# Side-chain swaps in a nanobody against a clostridial sporulation protein

The target was a YlmC/YmxH family sporulation protein from Clostridia.

Target sequence: MEDEVLYSLNAIRNMEVIDISTGSKIGYVKDFKVDINTKKIVSIFLPSPVKSWFNKTDDIELAWDKIVKIGVDVLIVDASSIIEEFKENNV

Starting nanobody (numbered sequentially along the chain): QVQLVESGGGSVQAGGSLRLSCAASGSISPMDPMGWYRQAPGKQRELVAAIAVIGLSDYADFVKGRFTISRDNAKNTVYLQMNSLKPEDTAVYYCKAALFIPGRPGEEYDYWGQGTQVTVSS

Structure prediction before any mutation:
Amino acid sequence: MEDEVLYSLNAIRNMEVIDISTGSKIGYVKDFKVDINTKKIVSIFLPSPVKSWFNKTDDIELAWDKIVKIGVDVLIVDASSIIEEFKENNV
Amino acid sequence: QVQLVESGGGSVQAGGSLRLSCAASGSISPMDPMGWYRQAPGKQRELVAAIAVIGLSDYADFVKGRFTISRDNAKNTVYLQMNSLKPEDTAVYYCKAALFIPGRPGEEYDYWGQGTQVTVSS
């Protein structure tokens, strides 16, 4: 049943992104990266909160295989590598 | 509801250092971005530094190399270490937090502290 659910890219765009390890919101889906040779989505982009405050456009890239679940209104991801880097710099 | 309380302001001679703190209470997540703005009399409020779990930190050009922002996630407290202070750094410094609005992706609530005065004499 769930294996035949189809979403448009627009339906996923602007979903809230929740990190599974912390249960916290980390942003929203801003854009997608597509490999033009395979015609497959390879990653999503989220806005960097810090960069957007400075009116910069450097987005955070998260590989498609880090998506744990695509829900109705939220995208559950594994962002542990990004969060682990932040914890190391916050001491 | 979120409350932000700044502390650590004061008076210092040029070349000196101060460390500002901003303690956040209420429904703020360590993942929500926080930052510092400043406003001198008769001037517009300007962004100084910001930090988030994602995207780390960034600074306005006029403070790069002199100021360092950091965050204690366990206490939801953000610090601004200000070194090599100059008279032009004199301003009221405000803490800001931005929280995602539930059910409204890409939108956020902005919360501001009351401000703390930093005065740098020559």
């Amino acid at each position: 049943m769930e294996d035949e659910v189809l979403y448009s890219l627009n339906a996923i765009r602007n979903m809230e992104v929740i990190d599974i390890s912390t249960g916290s919101k980390i942003g929203y889906v801003k854009d997608f990266k597509v490999d033009i040779n395979t015609k497959k989505i390879v990653s999503i982009f989220l806005p960097s909160p810090v960069k957007s405050w400075f009116n910069k456009t450097d987005d955070i890239e998260l590989a498609w295989d880090k998506i744990v679940k695509i829900g109705v209104d939220v995208l559950i991801v594994d962002a542990s590598s990004i969060i682990e880097e932040f914890k190391e710099n916050n001491v | 509801q979120v409350q932000l309380v700044e502390s650590g302001g004061g008076s210092v001679q040029a070349g000196g250092s101060l460390r500002l703190s901003c303690a956040a209470s209420g429904s703020i997540s360590p993942m929500d971005p926080m930052g510092w703005y400043r406003q001198a009399p008769g001037k517009q409020r300007e962004l100084v530094a910001a930090i988030a779990v994602i995207g780390l930190s960034d600074y306005a050009d006029f403070v790069k190399g002199r100021f360092t922002i950091s965050r204690d996630n366990a206490k939801n407290t953000v610090y601004l270490q200000m070194n090599s202070l100059k008279p032009e750094d004199t301003a009221v410094y405000y803490c800001k937090a931005a929280l995602f609005i539930p059910g409204r992706p890409g939108e956020e609530y902005d919360y501001w502290g009351q401000g703390t005065q930093v005065t740098v004499s020559s």

All structures and outcomes came from a predictive model, and none was measured in the laboratory.

## Around target Pro49 and Trp53

Trial 1, A52I in the binder's CDR2, ranked lower than the starting design, which served as the first reference. Ala52 had only grazed target Pro49, Val50 and Phe86. Isoleucine offered more hydrophobic surface, but the model could not place the variant reliably, leaving the cause unclear.

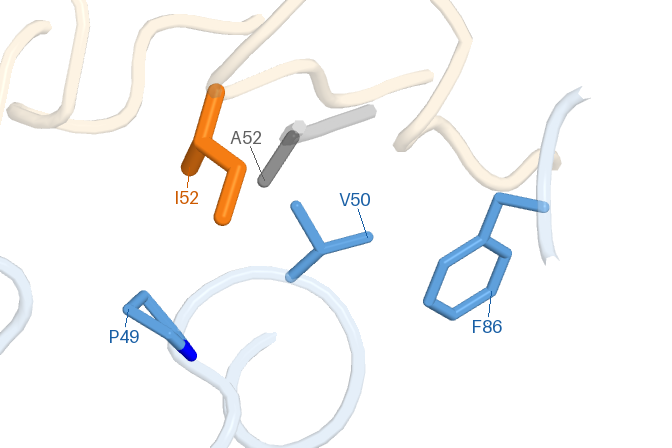
A52I near target Pro49, Val50 and Phe86, with the old side chain gray, the new one orange and target residues blue. Throughout, dashed lines are the polar contacts of just the one model drawn; the description keeps to bonds found in a majority of the models.

In trial 2, the CDR3 swap A98W underperformed in silico. Binder Ala98 had rested against target Trp53, and no dependable complex emerged with tryptophan in its place. A bulky ring may have crowded a site that suited a methyl group.

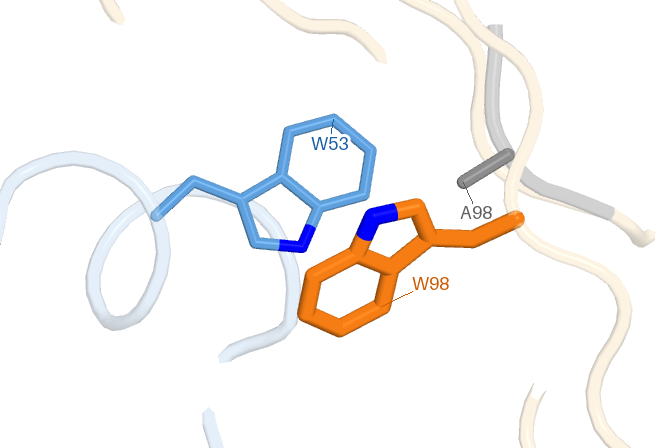
A98W beside target Trp53.

Trial 3 combined P33S in CDR1, A52V and L56Q in CDR2, and F100L in CDR3, and was computed to be unfavorable. Binder Pro33 had contacted target Pro49 and Trp53, Leu56 had met target Phe86, and Phe100 had lain against target Gly27. The variant's binding mode was uncertain, and no single swap could be blamed.

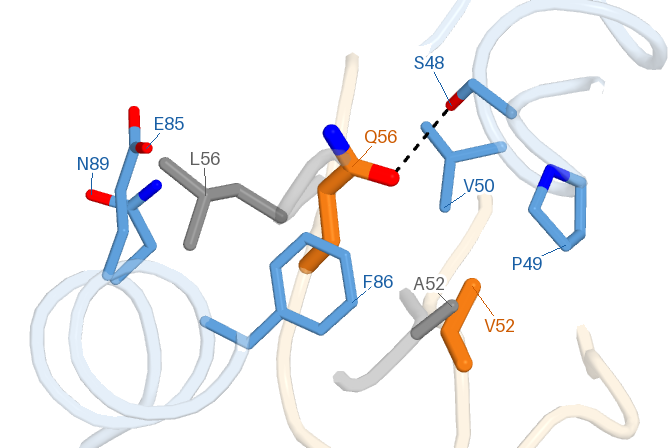
L56Q and A52V with target Ser48, Pro49, Val50, Glu85, Phe86 and Asn89.

Trial 4 joined I28S and P33L in CDR1 with A52F in CDR2 and K96R in CDR3, and was expected to be a much stronger binder. Binder Leu33 kept proline's contacts and added target Val50, while Phe52 reached target Ile26, Pro49 and Ile60. Binder position 28 still made no steady contact, and Arg96 lay against target Trp53 as lysine had. The nanobody also shifted, bringing its Ile54 to target Asp19 and Ala79. Fuller hydrophobic coverage was a plausible explanation, though no swap was isolated. All four were carried into the new reference.

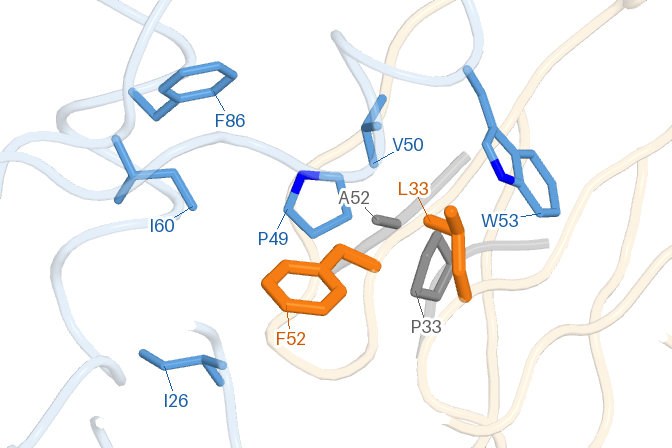
P33L and A52F among target Ile26, Pro49, Val50, Trp53, Ile60 and Phe86.

## Near target Phe54, Trp53 and Ile83

With Y59E in CDR2, trial 5 was less likely to bind, by the model. Both side chains only brushed target Phe54. Elsewhere, binder Asp58 lost its salt bridge to target Lys56, and the backbone of binder Gly103 lost a hydrogen bond to target Glu16, suggesting an indirect cost.

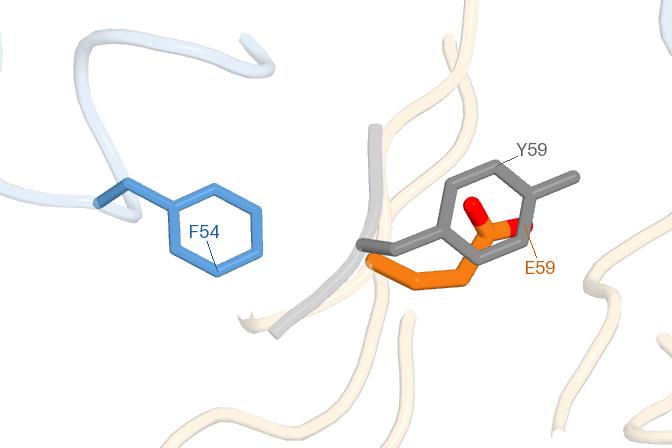
Y59E near target Phe54.

The CDR3 swap A98I ranked lower in trial 6. Isoleucine restored a contact with target Trp53 that had faded in the reference, but binder Leu56 parted from target Ile83. Together with A98W, this suggested that extra bulk here disturbed the wider fit.

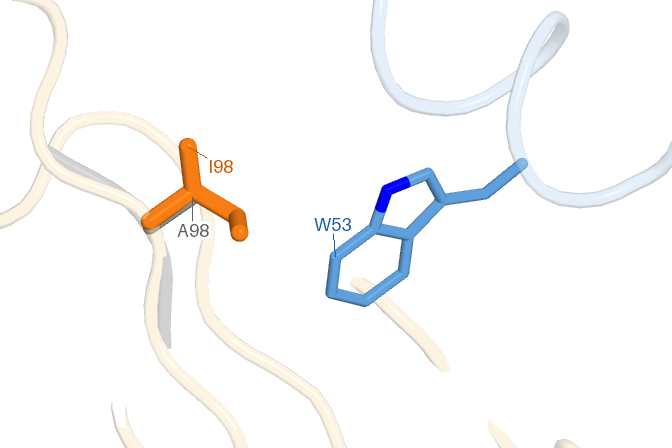
A98I beside target Trp53.

Trial 7 shortened a CDR2 side chain with I54V and was expected to be a weaker binder. The pose moved, and the residue exchanged target Asp19 and Ala79 for Ile26 and Ile83. Binder Phe52 lost target Ile60, binder Leu56 lost target Ile83, and the hydrogen bond from binder Gly103 disappeared. Isoleucine's extra carbon may have helped seat the whole loop.

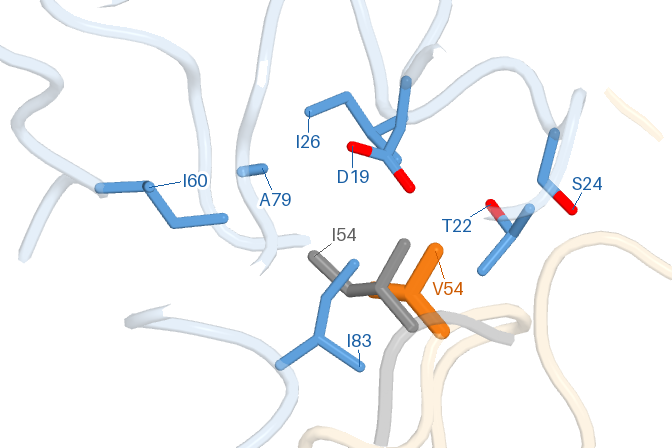
I54V with target Asp19, Thr22, Ser24, Ile26, Ile60, Ala79 and Ile83.

## Near target Ser48, Lys51 and Lys56

In trial 8, L56E in CDR2 outperformed the reference in silico. Leucine had touched target Ile60, Ile82, Ile83 and Phe86, whereas glutamate kept Phe86 and hydrogen-bonded to target Ser48. Binder Ile54 left target Asp19 and Ala79 and formed a backbone hydrogen bond to target Asn90. The site apparently suited a side chain with a nonpolar stem and a polar tip. Glu56 joined the reference.

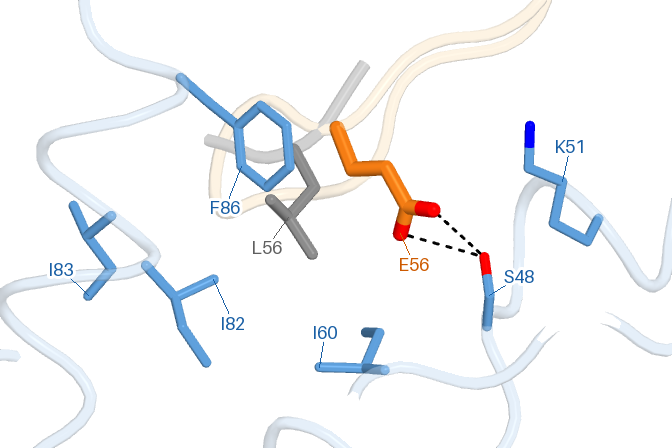
L56E with target Ser48, Lys51, Ile60, Ile82, Ile83 and Phe86.

Trial 9, D58N in CDR2, was computed to be unfavorable. Asparagine still lay against target Lys51 and Phe54 but lacked aspartate's salt bridges to target Lys51 and Lys56. Binder Glu56 paired with Lys51 instead, while CDR2 backbone hydrogen bonds to target Asn89 and Asn90 were lost. Since the two side chains were similar in size, the missing charge was the likely cause.

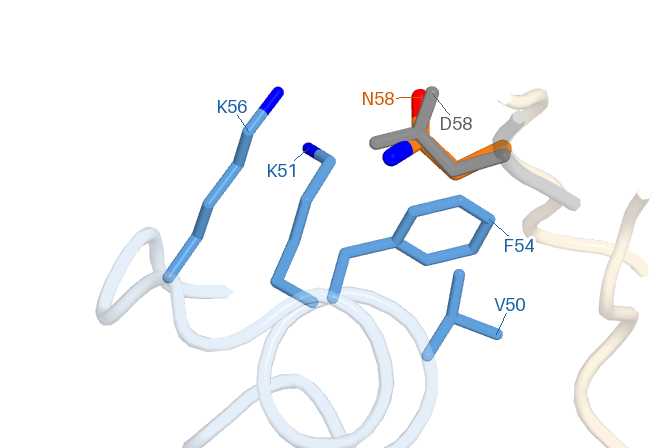
D58N near target Val50, Lys51, Phe54 and Lys56.

At the same position, D58W made trial 10 far less likely to bind, by the model. No reliable pose was obtained. Tryptophan presumably compounded the loss of charge by forcing a large ring beside the target's lysines.

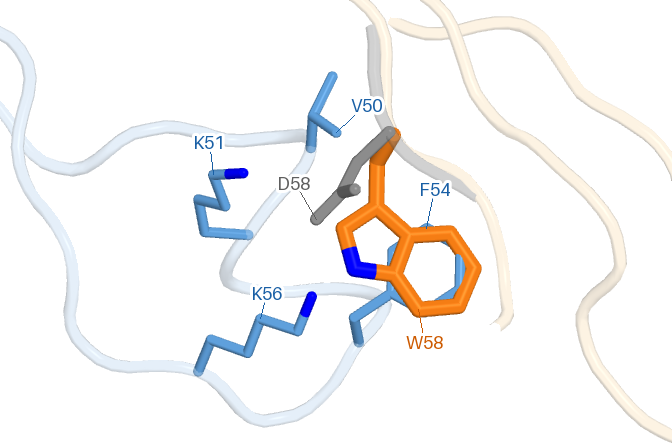
D58W laid onto the earlier design's pose, with target Val50, Lys51, Phe54 and Lys56.

## Target Pro49 and the C-terminal segment

Trial 11 introduced G35M in CDR1, I54L and S57Q in CDR2, and F100Y in CDR3, and ranked much lower. In the reference, binder Gly35 had skimmed target Trp53, Ile54 had met target Ile83 and Asn90, Ser57 had hydrogen-bonded to target Asn89, and Phe100 had covered target Lys25 and Pro49. The variant could not be positioned with confidence, and the swaps' effects could not be separated.

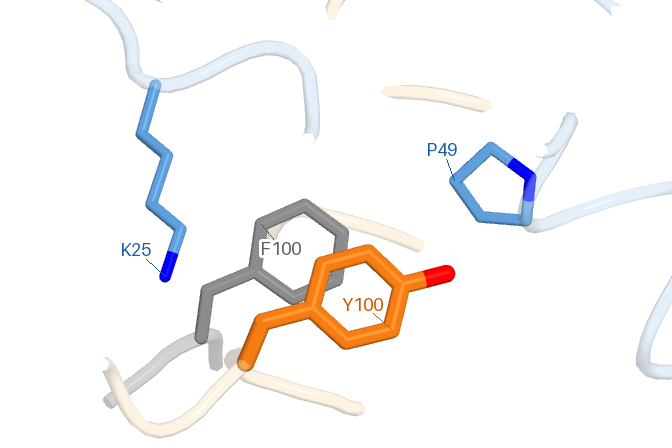
F100Y laid onto the earlier design's pose, with target Lys25 and Pro49.

The CDR1 swap L33K, in trial 12, gave what was expected to be a weaker binder. Lysine kept target Pro49 and Trp53 and hydrogen-bonded to the Pro49 backbone, but gave up target Val50. Binder Tyr37 also lost target Trp53, and binder Ala50 lost Val50. The new bond apparently did not repay placing a charge in this hydrophobic patch.

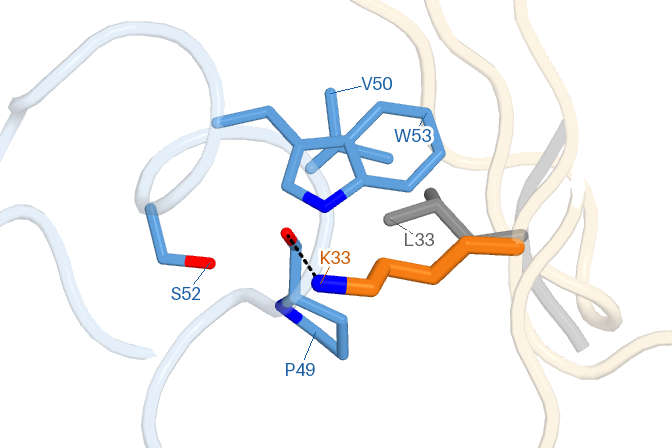
L33K with target Pro49, Val50, Ser52 and Trp53.

Trial 13, G55Q in CDR2, was computed to be highly favorable. Glycine had offered a backbone hydrogen bond to target Asn89, whereas glutamine laid a side chain against Ile83 and Lys87 in a target helix. Binder Ile54 gave up its bond to target Asn90 but gained target Ile26 and Ile60, and binder Val53 regained target Ser24. Binder Ser57 switched from target Asn89 to Asn90. Closer packing across the loop probably outweighed the lost bonds, and this variant became the reference.

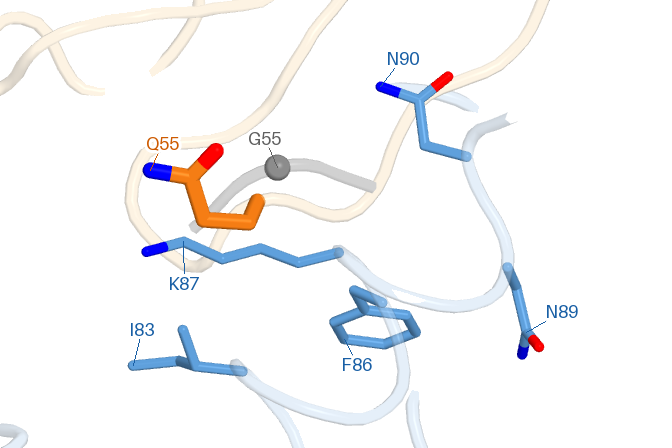
G55Q with target Ile83, Phe86, Lys87, Asn89 and Asn90.

## Target Asn90 and the Val50–Phe54 stretch

Trial 14 combined M34Y in CDR1 with E56Y, S57R and Y59S in CDR2, and underperformed badly in silico. Binder position 34 remained marginal to the interface. Binder Tyr56 touched target Val50, Lys51 and Ile60 but lacked glutamate's hydrogen bond to target Ser48, and positions 57 and 59 lost theirs to target Asn90. Binder Tyr37 and Ala50 also left target Trp53. These losses plausibly explained the result, without singling out a swap.

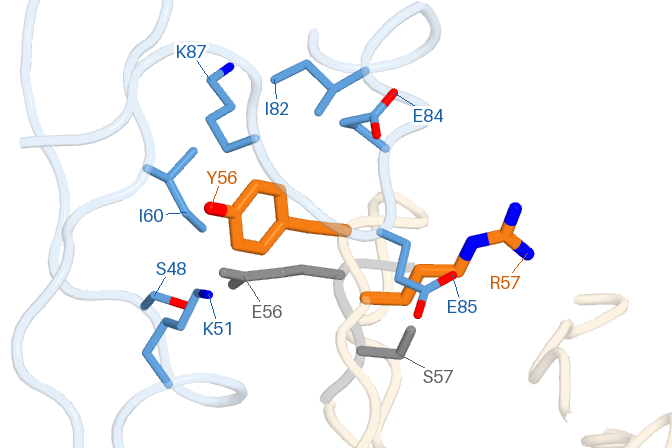
E56Y and S57R with target Ser48, Lys51, Ile60, Ile82, Glu84, Glu85 and Lys87.

With Y59R in CDR2, trial 15 ranked far below the reference. Tyrosine had hydrogen-bonded to target Asn90, and arginine yielded no trustworthy complex. Because glutamate had also fared poorly here, before that bond appeared, the position may have needed tyrosine's ring or its neutrality.

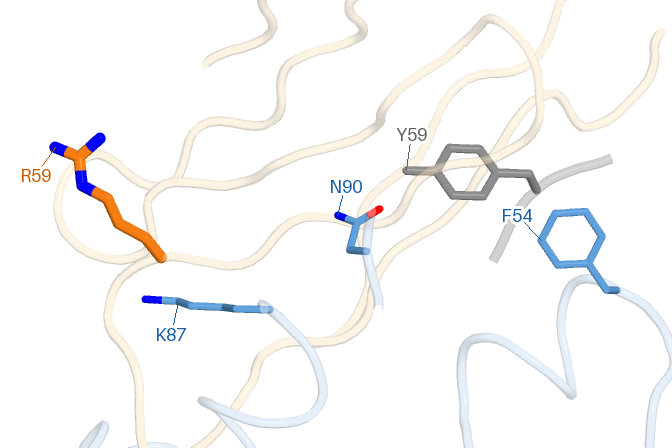
Y59R laid onto the earlier design's pose, with target Phe54, Lys87 and Asn90.

In trial 16, D58E in CDR2 was about as likely to bind as the reference, by the model. Glutamate kept the salt bridge to target Lys56 and the contact with target Phe54. It no longer paired with target Lys51, but rested against it and Val50. Charge therefore seemed to matter more than exact length. Asp58 was retained.

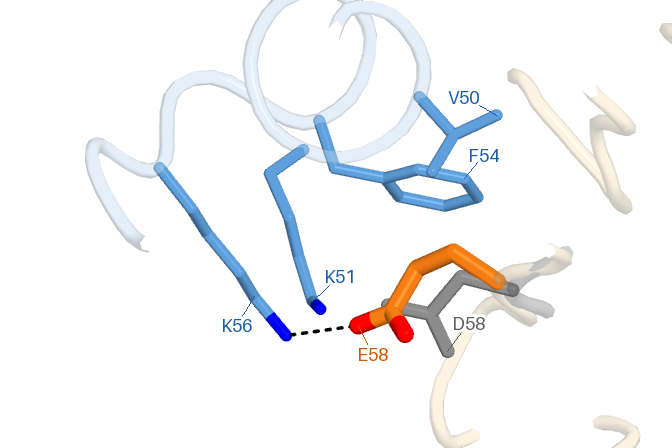
D58E near target Val50, Lys51, Phe54 and Lys56.

Trial 17, the CDR3 reversion R96K, was computed to be roughly neutral. Either long, basic side chain lay against target Trp53, although with lysine, binder Ile54 lost target Ile60. This suggested that K96R had contributed little in trial 4. The reference kept Arg96.

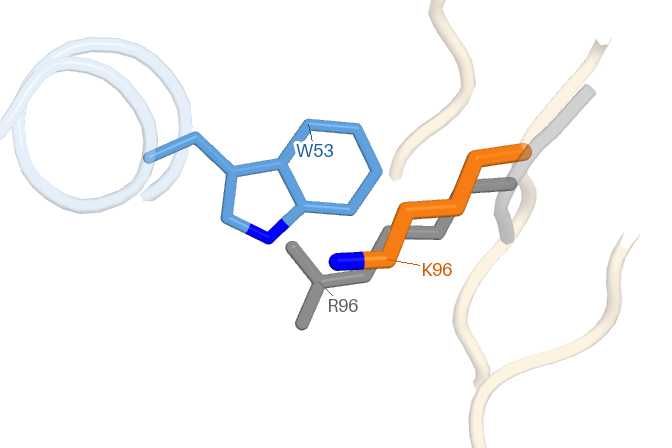
R96K beside target Trp53.

Trial 18, A50Y in CDR2, was expected to be a much weaker binder. Binder Ala50 had fitted against target Val50 and Trp53, and the tyrosine variant had no well-defined pose. There was probably too little room for a ring.

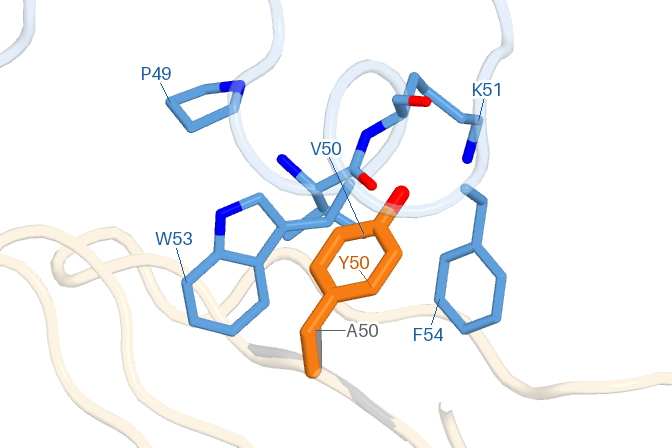
A50Y laid onto the earlier design's pose, with target Pro49, Val50, Lys51, Trp53 and Phe54.

## The final design and the target's preferences

The best design came from trial 13 and carried I28S, P33L, A52F, G55Q, L56E and K96R. It ranked far above the starting nanobody, and its interface was predicted with confidence.

Final sequence: QVQLVESGGGSVQAGGSLRLSCAASGSSSPMDLMGWYRQAPGKQRELVAAIFVIQESDYADFVKGRFTISRDNAKNTVYLQMNSLKPEDTAVYYCRAALFIPGRPGEEYDYWGQGTQVTVSS

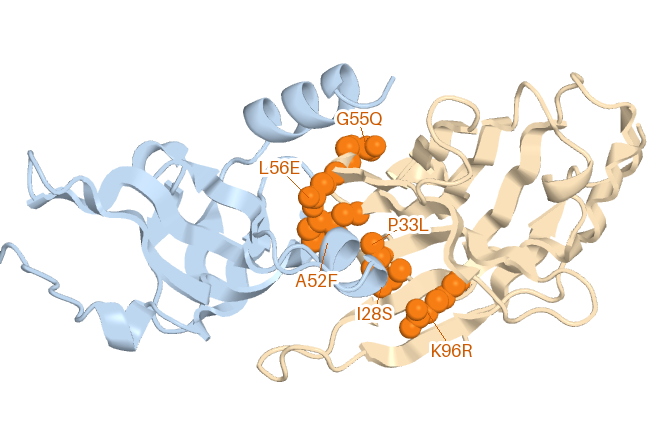
The final complex, with the target pale blue, the binder pale orange and side chains that differ from the start as orange spheres.

The predictions favored a close, largely hydrophobic fit around target Pro49, Val50, Trp53 and Phe54. Binder Leu33, framework residues Tyr37 and Leu47, and a small Ala50 supplied it, with either arginine or lysine at position 96. Binder Phe52 and Ile54 covered target Ile26 and Ile60, although phenylalanine was never tested alone.

Along the rest of CDR2, the model favored glutamine at 55 against target Ile83 and Lys87, glutamate at 56 to reach target Ser48, and an acidic residue at 58 facing target Lys51 and Lys56. Binder Ser57 and Tyr59 provided hydrogen bonds to target Asn90.

The predictions argued against extra bulk at binder positions 50 and 98, lysine at 33, isoleucine at 52, valine at 54, glutamate or arginine at 59, and removal of the negative charge at 58.